# Fitting a nanobody to a DUF2750 protein

A surface that mixes acidic side chains, greasy patches and exposed loop backbone sets a binder competing tasks. It must cover the nonpolar parts while giving the polar groups partners as good as the water they lose. Here that surface belongs to a DUF2750 domain-containing protein from Bacteroidota, possibly one domain of it, and the binder is a 119-residue nanobody. All structures and binding effects below are predicted by computer; none is measured in a laboratory.

Target: MIPTFTVPESLHYIVEHHKAFIEKVCAAELVYTLKNEEGYVSSACNLMEDDEGVPYDKMCFWSDKALAESCMVAEWQDCRVDMIPLSTFIESWCIGMSSEGLIAGTEASAEGIGFEIDPLELILELAAQLEHTGKSIQLEKFKDINELVQQIKDILS

Starting nanobody: QVKLQESGGGLVQPGGSLRLSCASSVPLSSLLAMGWYRQAPGKQRELVAGIFNGGNTNYADSVKGRFTISRDDAKNTVFLQMNSLTTEDTAVYYCNALEIVRRRLYEYWGQGTQVTVSS

A model of the two together, with the target as the first chain:
């Protein structure tokens, strides 16, 4: 029973919350999500639709465990919070979501939507934040984060 | 990419009215939402009024009943009609627009226009 149409009072604040998500996730090198006994949960996008007018599906992520817990209501009331290392989030989750046509949602609240973003664009934002703060991140599937960024830019160009 | 140009600010006495305009360099129908924010000295920028592409509007509690946001798609312009102004409405007012391009949300700001309410 997921709300199919909810618009918060100000979309600017979801942009600000997303910026904070990027900063906090890169600092802590952890991302939170929700799962139940059947797997990780998803919902329909509130802001983004495909060419046929069908909302994309999204998976939701948080920089803060308490914020994720606040969304454990209605059909998500029996979920639990799971942690994802940032390197795994980038190489496995974002790449996997891209291959499946899924959108990443960040910092949703119990009463409204969060930010919605293409998972490859999300990798670019995370990489830019890591560079800005002088942090390096070790990847297993790619030589380094810069190689991954260049491949993504080639795909999105 | 989206450029926003505010106009209509100025000095007004308490109880007076002003109408702000924000011209967009792109059709309003291509934008997800537009809105007005304000920032008084020493305070954080706050929402005043928003309007979504579908026409739904919202307002800060402090301005409900006094301010009205509207749009003119033919002129690519959003307006803020401000009535019954008080000194607490003194601030720089900023136009804001949101756009979705290639499954990413982009935010744009105008340069701001000063509104001063003074007796």
């Amino acid at each position: 029973m997921i709300p199919t149409f909810t618009v918060p009072e100000s979309l600017h604040y979801i942009v600000e919350h997303h910026k904070a998500f990027i900063e906090k996730v890169c600092a802590a090198e952890l991302v939170y999500t929700l799962k139940n006994e059947e797997g990780y949960v998803s919902s329909a996008c509130n802001l983004m639709e495909d060419d046929e007018g069908v909302p994309y599906d999204k998976m939701c992520f948080w920089s803060d465990k308490a914020l994720a817990e606040s969304c454990m209501v209605a059909e998500w009331q029996d979920c639990r919070v799971d942690m994802i290392p940032l390197s795994t989030f980038i190489e496995s989750w974002c790449i996997g979501m891209s291959s499946e046509g899924l959108i990443a949602g960040t910092e949703a609240s119990a009463e409204g939507i969060g930010f919605e973003i293409d998972p490859l664009e999300l990798i670019l934002e995370l990489a830019a934040q890591l560079e800005h703060t002088g942090k390096s991140i070790q990847l297993e599937k790619f030589k380094d984060i810069n190689e991954l960024v260049q491949q993504i830019k080639d795909i999105l160009s | 990419q989206v450029k926003l140009q505010e106009s209509g600010g100025g000095l007004v006495q308490p109880g007076g009215s002003l109408r702000l305009s924000c011209a967009s360099s792109v059709p309003l129908s291509s934008l997800l939402a537009m809105g007005w924010y304000r920032q008084a000295p020493g305070k954080q920028r706050e929402l005043v009024a928003g309007i979504f592409n579908g026409g739904n509007t919202n307002y800060a509690d402090s301005v409900k009943g006094r301010f009205t946001i509207s749009r003119d798609d033919a002129k690519n312009t959003v307006f803020l009609q401000m009535n019954s102004l008080t000194t607490e409405d003194t601030a720089v007012y900023y136009c804001n627009a949101l756009e979705i391009v290639r499954r990413r949300l982009y935010e744009y700001w105008g340069q701001g226009t000063q509104v001063t309410v003074s007796s």

Numbering runs sequentially along each chain, without an antibody scheme. Each round edits the template, meaning the best design so far, and is judged against it. Edited residues always belong to the binder, and CDR1, CDR2 and CDR3 are its binding loops.

## CDR2 and the target's N-terminal loop

Problem, round 1. What does Asn58→Asp do in CDR2?

Solution. The edit is predicted to be damaging, so the template stays. Asn58 lies against the target's Glu9 and hydrogen-bonds to its backbone, whereas Asp58 only grazes Glu9 and Ser10. The pose shifts, and binder Tyr37 loses its hydrogen bond to Ser10. Aspartate lacks the amide donor and brings negative charge near a glutamate, either of which could explain the setback.

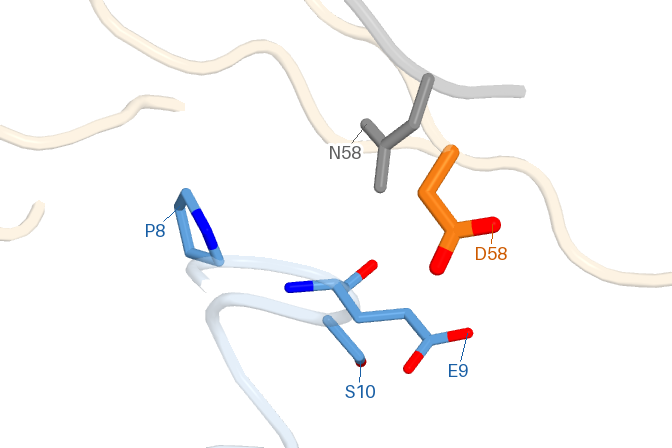
Asn58→Asp near target Pro8, Glu9 and Ser10, with the old side chain gray, the new one orange and the target's residues blue. Only one of the repeated predictions is pictured each time, with dashes for its possible hydrogen bonds; some don't hold up in repeat predictions, and the text doesn't count them.

Problem, round 2. How does Asn58→His fare at the same position?

Solution. It is predicted to be severely damaging and is discarded. No reliable pose emerges, so there are no new contacts to read. Histidine can donate a hydrogen bond, but its larger ring may be unable to reproduce the amide's fit beside target Glu9.

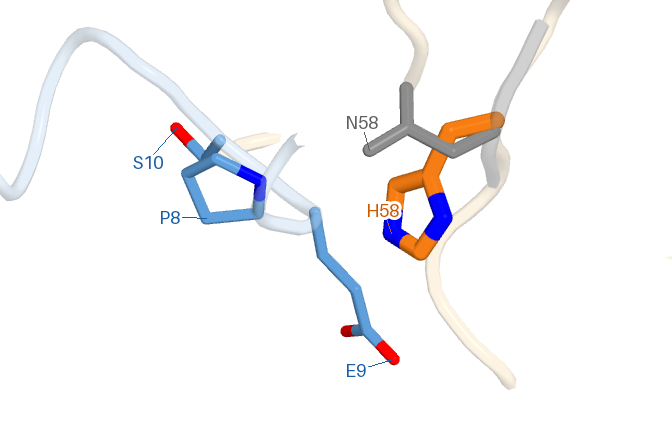
Asn58→His laid onto the template's pose, near target Pro8, Glu9 and Ser10.

## CDR3 and its polar partners

Problem, round 3. What follows from Arg103→Tyr in CDR3?

Solution. The prediction is a severely damaging edit, and arginine stays. Arg103 rests on the target's Tyr56 and Ile103 and pairs with Asp118 through both a salt bridge and a backbone hydrogen bond. The variant has no dependable pose. Tyrosine offers packing surface but no positive charge, which this acidic neighbourhood probably needs.

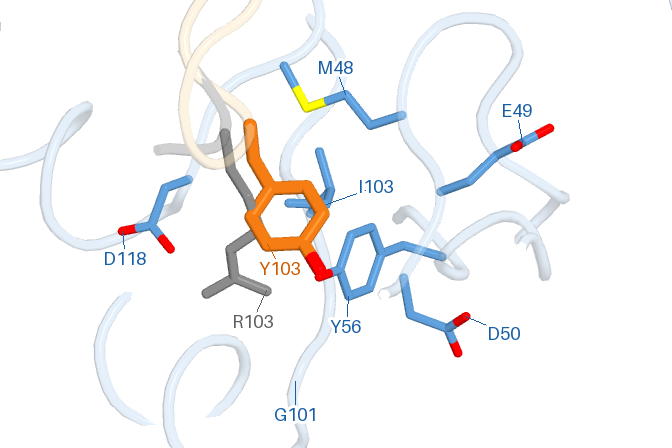
Arg103→Tyr laid onto the template's pose, with target residues including Tyr56, Ile103 and Asp118.

Problem, round 4. Further along CDR3, what is the effect of Glu107→Ser?

Solution. This too is predicted to be severely damaging, leaving the template unchanged. Glu107 hydrogen-bonds to target His12 and lies against both it and Val15. Serine is probably too short to do the same, although the variant's placement is too uncertain to confirm that.

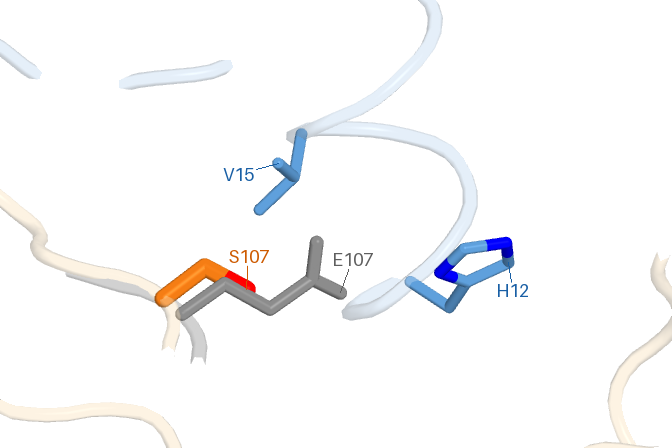
Glu107→Ser beside target His12 and Val15.

## Around the target's first helix

Problem, round 5. How does the design respond to Phe52→Asn in CDR2?

Solution. The edit is predicted to be advantageous and enters the template. Phe52 covers the target's Val7 and Leu11. Asn52 still touches Leu11 and adds hydrogen bonds to the backbone of Glu9 and Leu11, suggesting that a small amide suits this exposed main chain.

The pose also shifts. Binder Tyr37 trades its hydrogen bond to target Ser10 for one to Glu16, and binder Leu47 moves from Ser10 onto His12 and Tyr13. Some of the gain may come from this reseating.

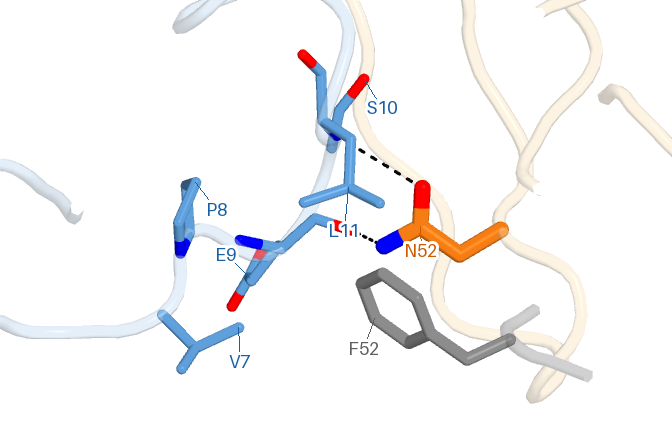
Phe52→Asn beside the target stretch from Val7 to Leu11.

Problem, round 6. What comes of Leu105→Phe in CDR3?

Solution. Phenylalanine is predicted to be advantageous and is carried forward. Leu105 packs against target Phe115, while the larger ring reaches Val15 as well, plausibly covering more of this nonpolar patch. Elsewhere, binder Arg104 gains a hydrogen bond to the backbone of target Leu156, and binder Leu32 slips away from target Leu11.

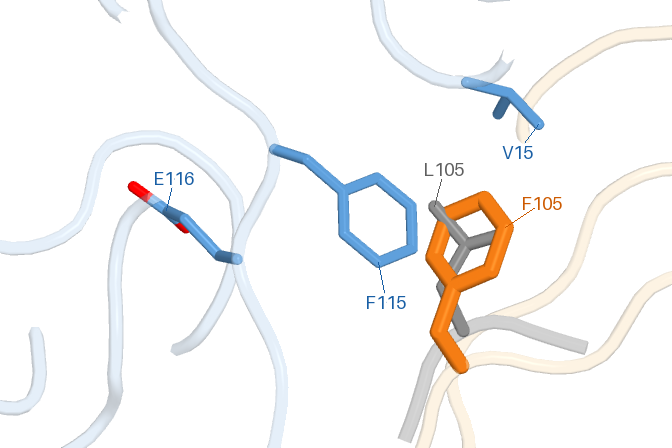
Leu105→Phe with target Val15, Phe115 and Glu116.

Problem, round 7. What happens with Gly35→Ser in CDR1?

Solution. Small as it is, the edit is predicted to be severely damaging and is rejected. Gly35 just brushes target His12, and Ser35 finds no lasting partner. Neighbours lose their packing too: binder Ala33 on target Leu11, Tyr37 on His12 and Asn58 on Tyr13. Glycine may leave room that the helix needs to settle.

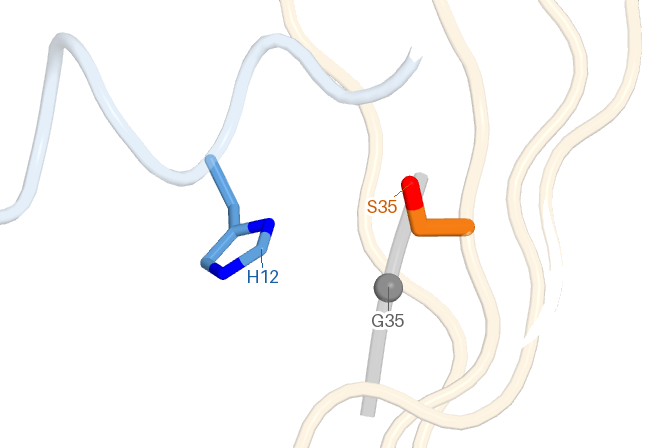
Gly35→Ser near target His12.

## The loops flanking the helix

Problem, round 8. Where does Arg103→Ser leave the design?

Solution. It is predicted to be damaging, and Arg103 is retained. In this template, arginine packs on target Tyr56 and Ile103, hydrogen-bonds to the backbone of Gly101 and Leu102, and forms a salt bridge with Asp118. Serine replaces all that with a hydrogen bond to the backbone of Glu49. Together with the tyrosine result, this suggests a need for a long, positively charged side chain.

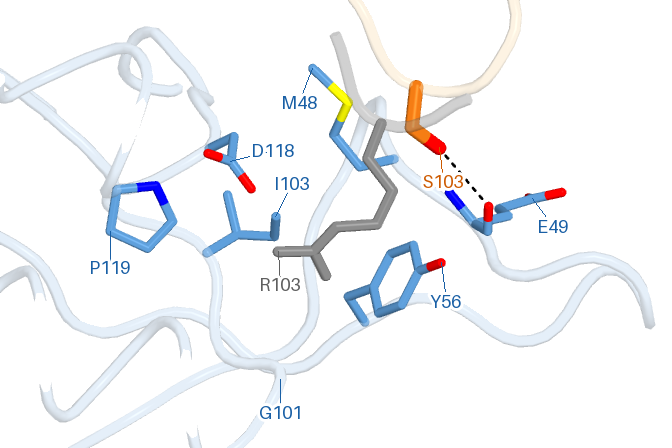
Arg103→Ser with target residues including Glu49, Tyr56, Gly101, Ile103 and Asp118.

Problem, round 9. What does Asn58→Trp bring to CDR2?

Solution. A damaging effect is predicted, so asparagine remains. Asn58 now sits against target Ser10 and Tyr13, hydrogen-bonding to the latter. Tryptophan touches both, along with Glu9, but loses the hydrogen bond, and binder Ala33 parts from target Leu11. As with histidine, a ring seems to fit less well than a compact side chain.

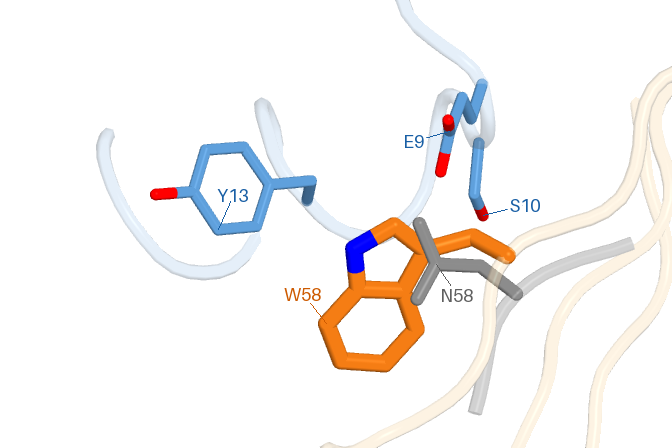
Asn58→Trp beside target Glu9, Ser10 and Tyr13.

## The residues around Leu11 and Val15

Problem, round 10. What is the result of Leu32→Glu in CDR1?

Solution. The edit is predicted to be advantageous and joins the template. Leu32 hardly reaches target Leu11, whereas Glu32 packs against it, presumably through its methylene groups. Binder Arg102 gains a salt bridge with target Asp51 and binder Leu47 meets Glu16, though Arg104 loses its bond to the target's Leu156. Glu32 forms no salt bridge with the target itself, so the benefit may be indirect.

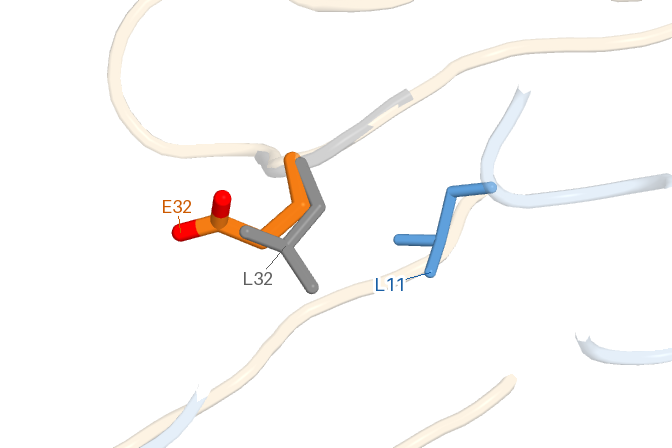
Leu32→Glu beside target Leu11.

Problem, round 11. How does the reversal Asn52→Phe perform in this template?

Solution. Restoring the ring is predicted to be damaging, and Asn52 stays. Phenylalanine packs on target Leu11 but gives up the hydrogen bonds to the backbone of Glu9 and Leu11, as well as the contact with Ser10. Asparagine is thus preferred in both backgrounds, supporting the idea that those bonds matter.

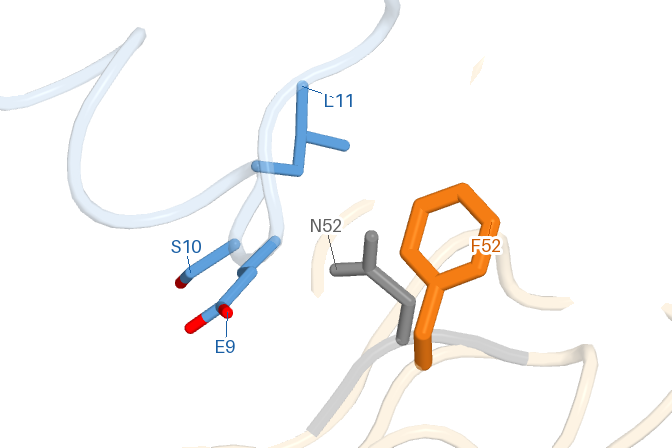
Asn52→Phe with target Glu9, Ser10 and Leu11.

Problem, round 12. And the reversal Phe105→Leu?

Solution. Leucine is predicted to be damaging and is not adopted. It keeps target Phe115 but no longer reaches Val15, and binder Ile100 loses touch with target Met48. The ring's value probably lies in spanning the patch.

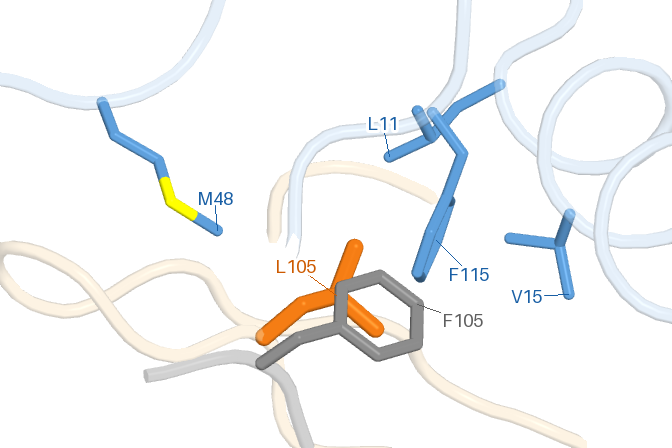
Phe105→Leu among target Leu11, Val15, Met48 and Phe115.

Problem, round 13. What does Asn58→Asp do in the present template?

Solution. This time it is predicted to be tolerated, with essentially no change, and the template stands. Both side chains pack on target Ser10 and Tyr13. Aspartate adds a hydrogen bond to the Ser10 backbone, while binder Asn52 loses its bond to the Glu9 backbone, perhaps an even trade. Position 58 no longer leans on Glu9, which may be why the charge matters less than in round 1.

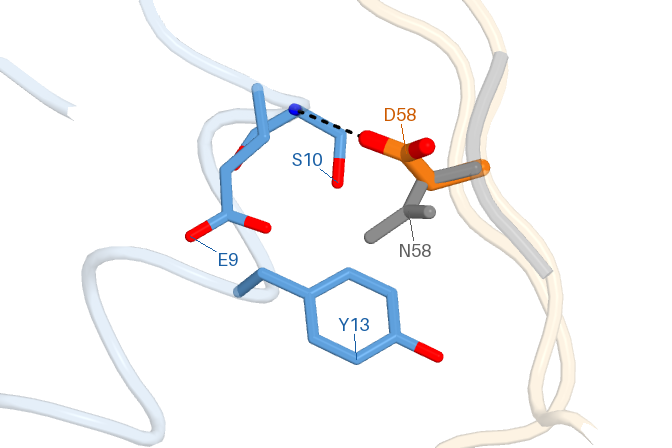
Asn58→Asp with target Glu9, Ser10 and Tyr13.

Problem, round 14. What is the consequence of Ala33→Thr in CDR1?

Solution. Threonine is predicted to be severely damaging and is set aside. Ala33 touches target Leu11, and Thr33 touches His12 as well. However, binder Asn52 loses its hydrogen bond to the Leu11 backbone, and binder Leu47 leaves target Glu16. The branched side chain may wedge the partners apart.

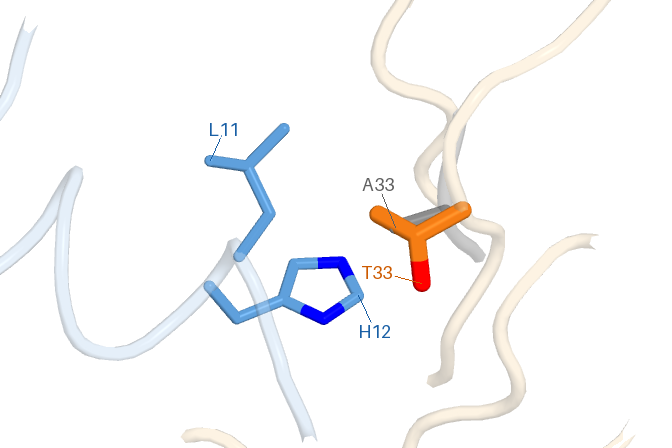
Ala33→Thr beside target Leu11 and His12.

Problem, round 15. How does Phe105→Asp affect the design?

Solution. The predicted effect is severely damaging, so Phe105 is kept. Aspartate still meets target Phe115 but not Val15. Binder Ala33, Leu47 and Leu98 also lose their packing on target Leu11, Glu16 and His12, respectively. Aspartate falls short as leucine does, and probably pays a further price for placing charge against a nonpolar patch.

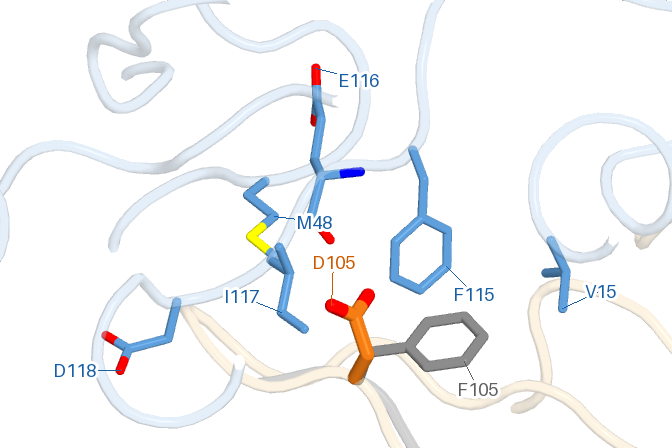
Phe105→Asp with target residues including Val15, Met48, Phe115 and Asp118.

Problem, round 16. What happens with Ala33→Val?

Solution. Valine is predicted to be severely damaging, and the template holds. Like threonine, it adds target His12 to alanine's contact with Leu11. Meanwhile, binder Glu32 leaves Leu11, binder Leu47 leaves Glu16, and Asn52 loses its bond to the Glu9 backbone. Since polar and nonpolar branches fare alike, bulk is the likely cause.

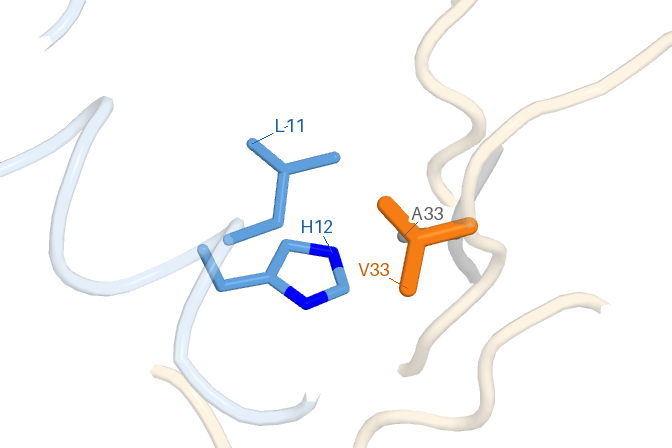
Ala33→Val beside target Leu11 and His12.

## The assembled interface

The best design is the template from round 10, carrying Leu32→Glu/Phe52→Asn/Leu105→Phe. Together these edits are predicted to be strongly advantageous over the starting nanobody, and the interface is modelled with confidence.

Final nanobody: QVKLQESGGGLVQPGGSLRLSCASSVPLSSLEAMGWYRQAPGKQRELVAGINNGGNTNYADSVKGRFTISRDDAKNTVFLQMNSLTTEDTAVYYCNALEIVRRRFYEYWGQGTQVTVSS

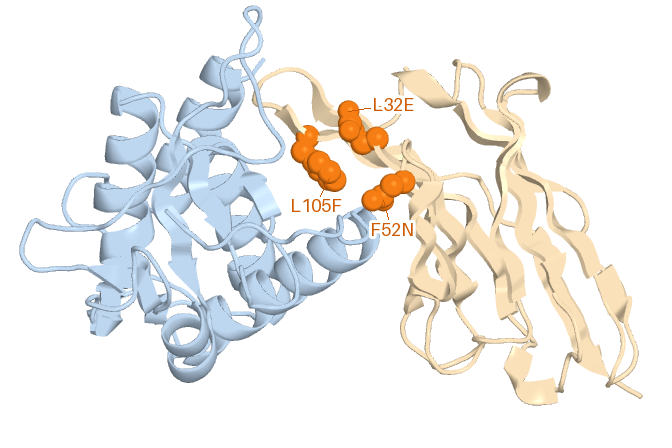
The final complex, with the target pale blue, the binder pale orange and the side chains that differ from the start as orange spheres.

## What this target wants

The predictions favor a close fit around the target's Leu11, His12 and Val15. On the binder, that means a small amide at 52 for the backbone of target Glu9 and Leu11, an aromatic ring at 105 spanning target Val15 and Phe115, and very little bulk at Ala33 and Gly35. Glutamate is preferred to leucine at 32, and position 58 does best with a compact side chain: asparagine or, in the later pose, aspartate.

They also favor long, charged side chains in CDR3. Arg103 pairs with target Asp118, and Glu107, tested only in the starting design, ends up paired with target Lys19. Binder Arg102 and Arg104 form salt bridges with target Asp51 and Glu121, while binder Tyr37, Leu47, Leu98 and Ile100 supply packing, though none of these is tested by an edit.

The changes the predictions disfavor are added bulk at 33 or 35, rings at 52 or 58, a smaller or acidic residue at 105, and loss of the long, charged side chain at 103 or 107. An extra contact is a poor bargain when it appears to unseat its neighbours.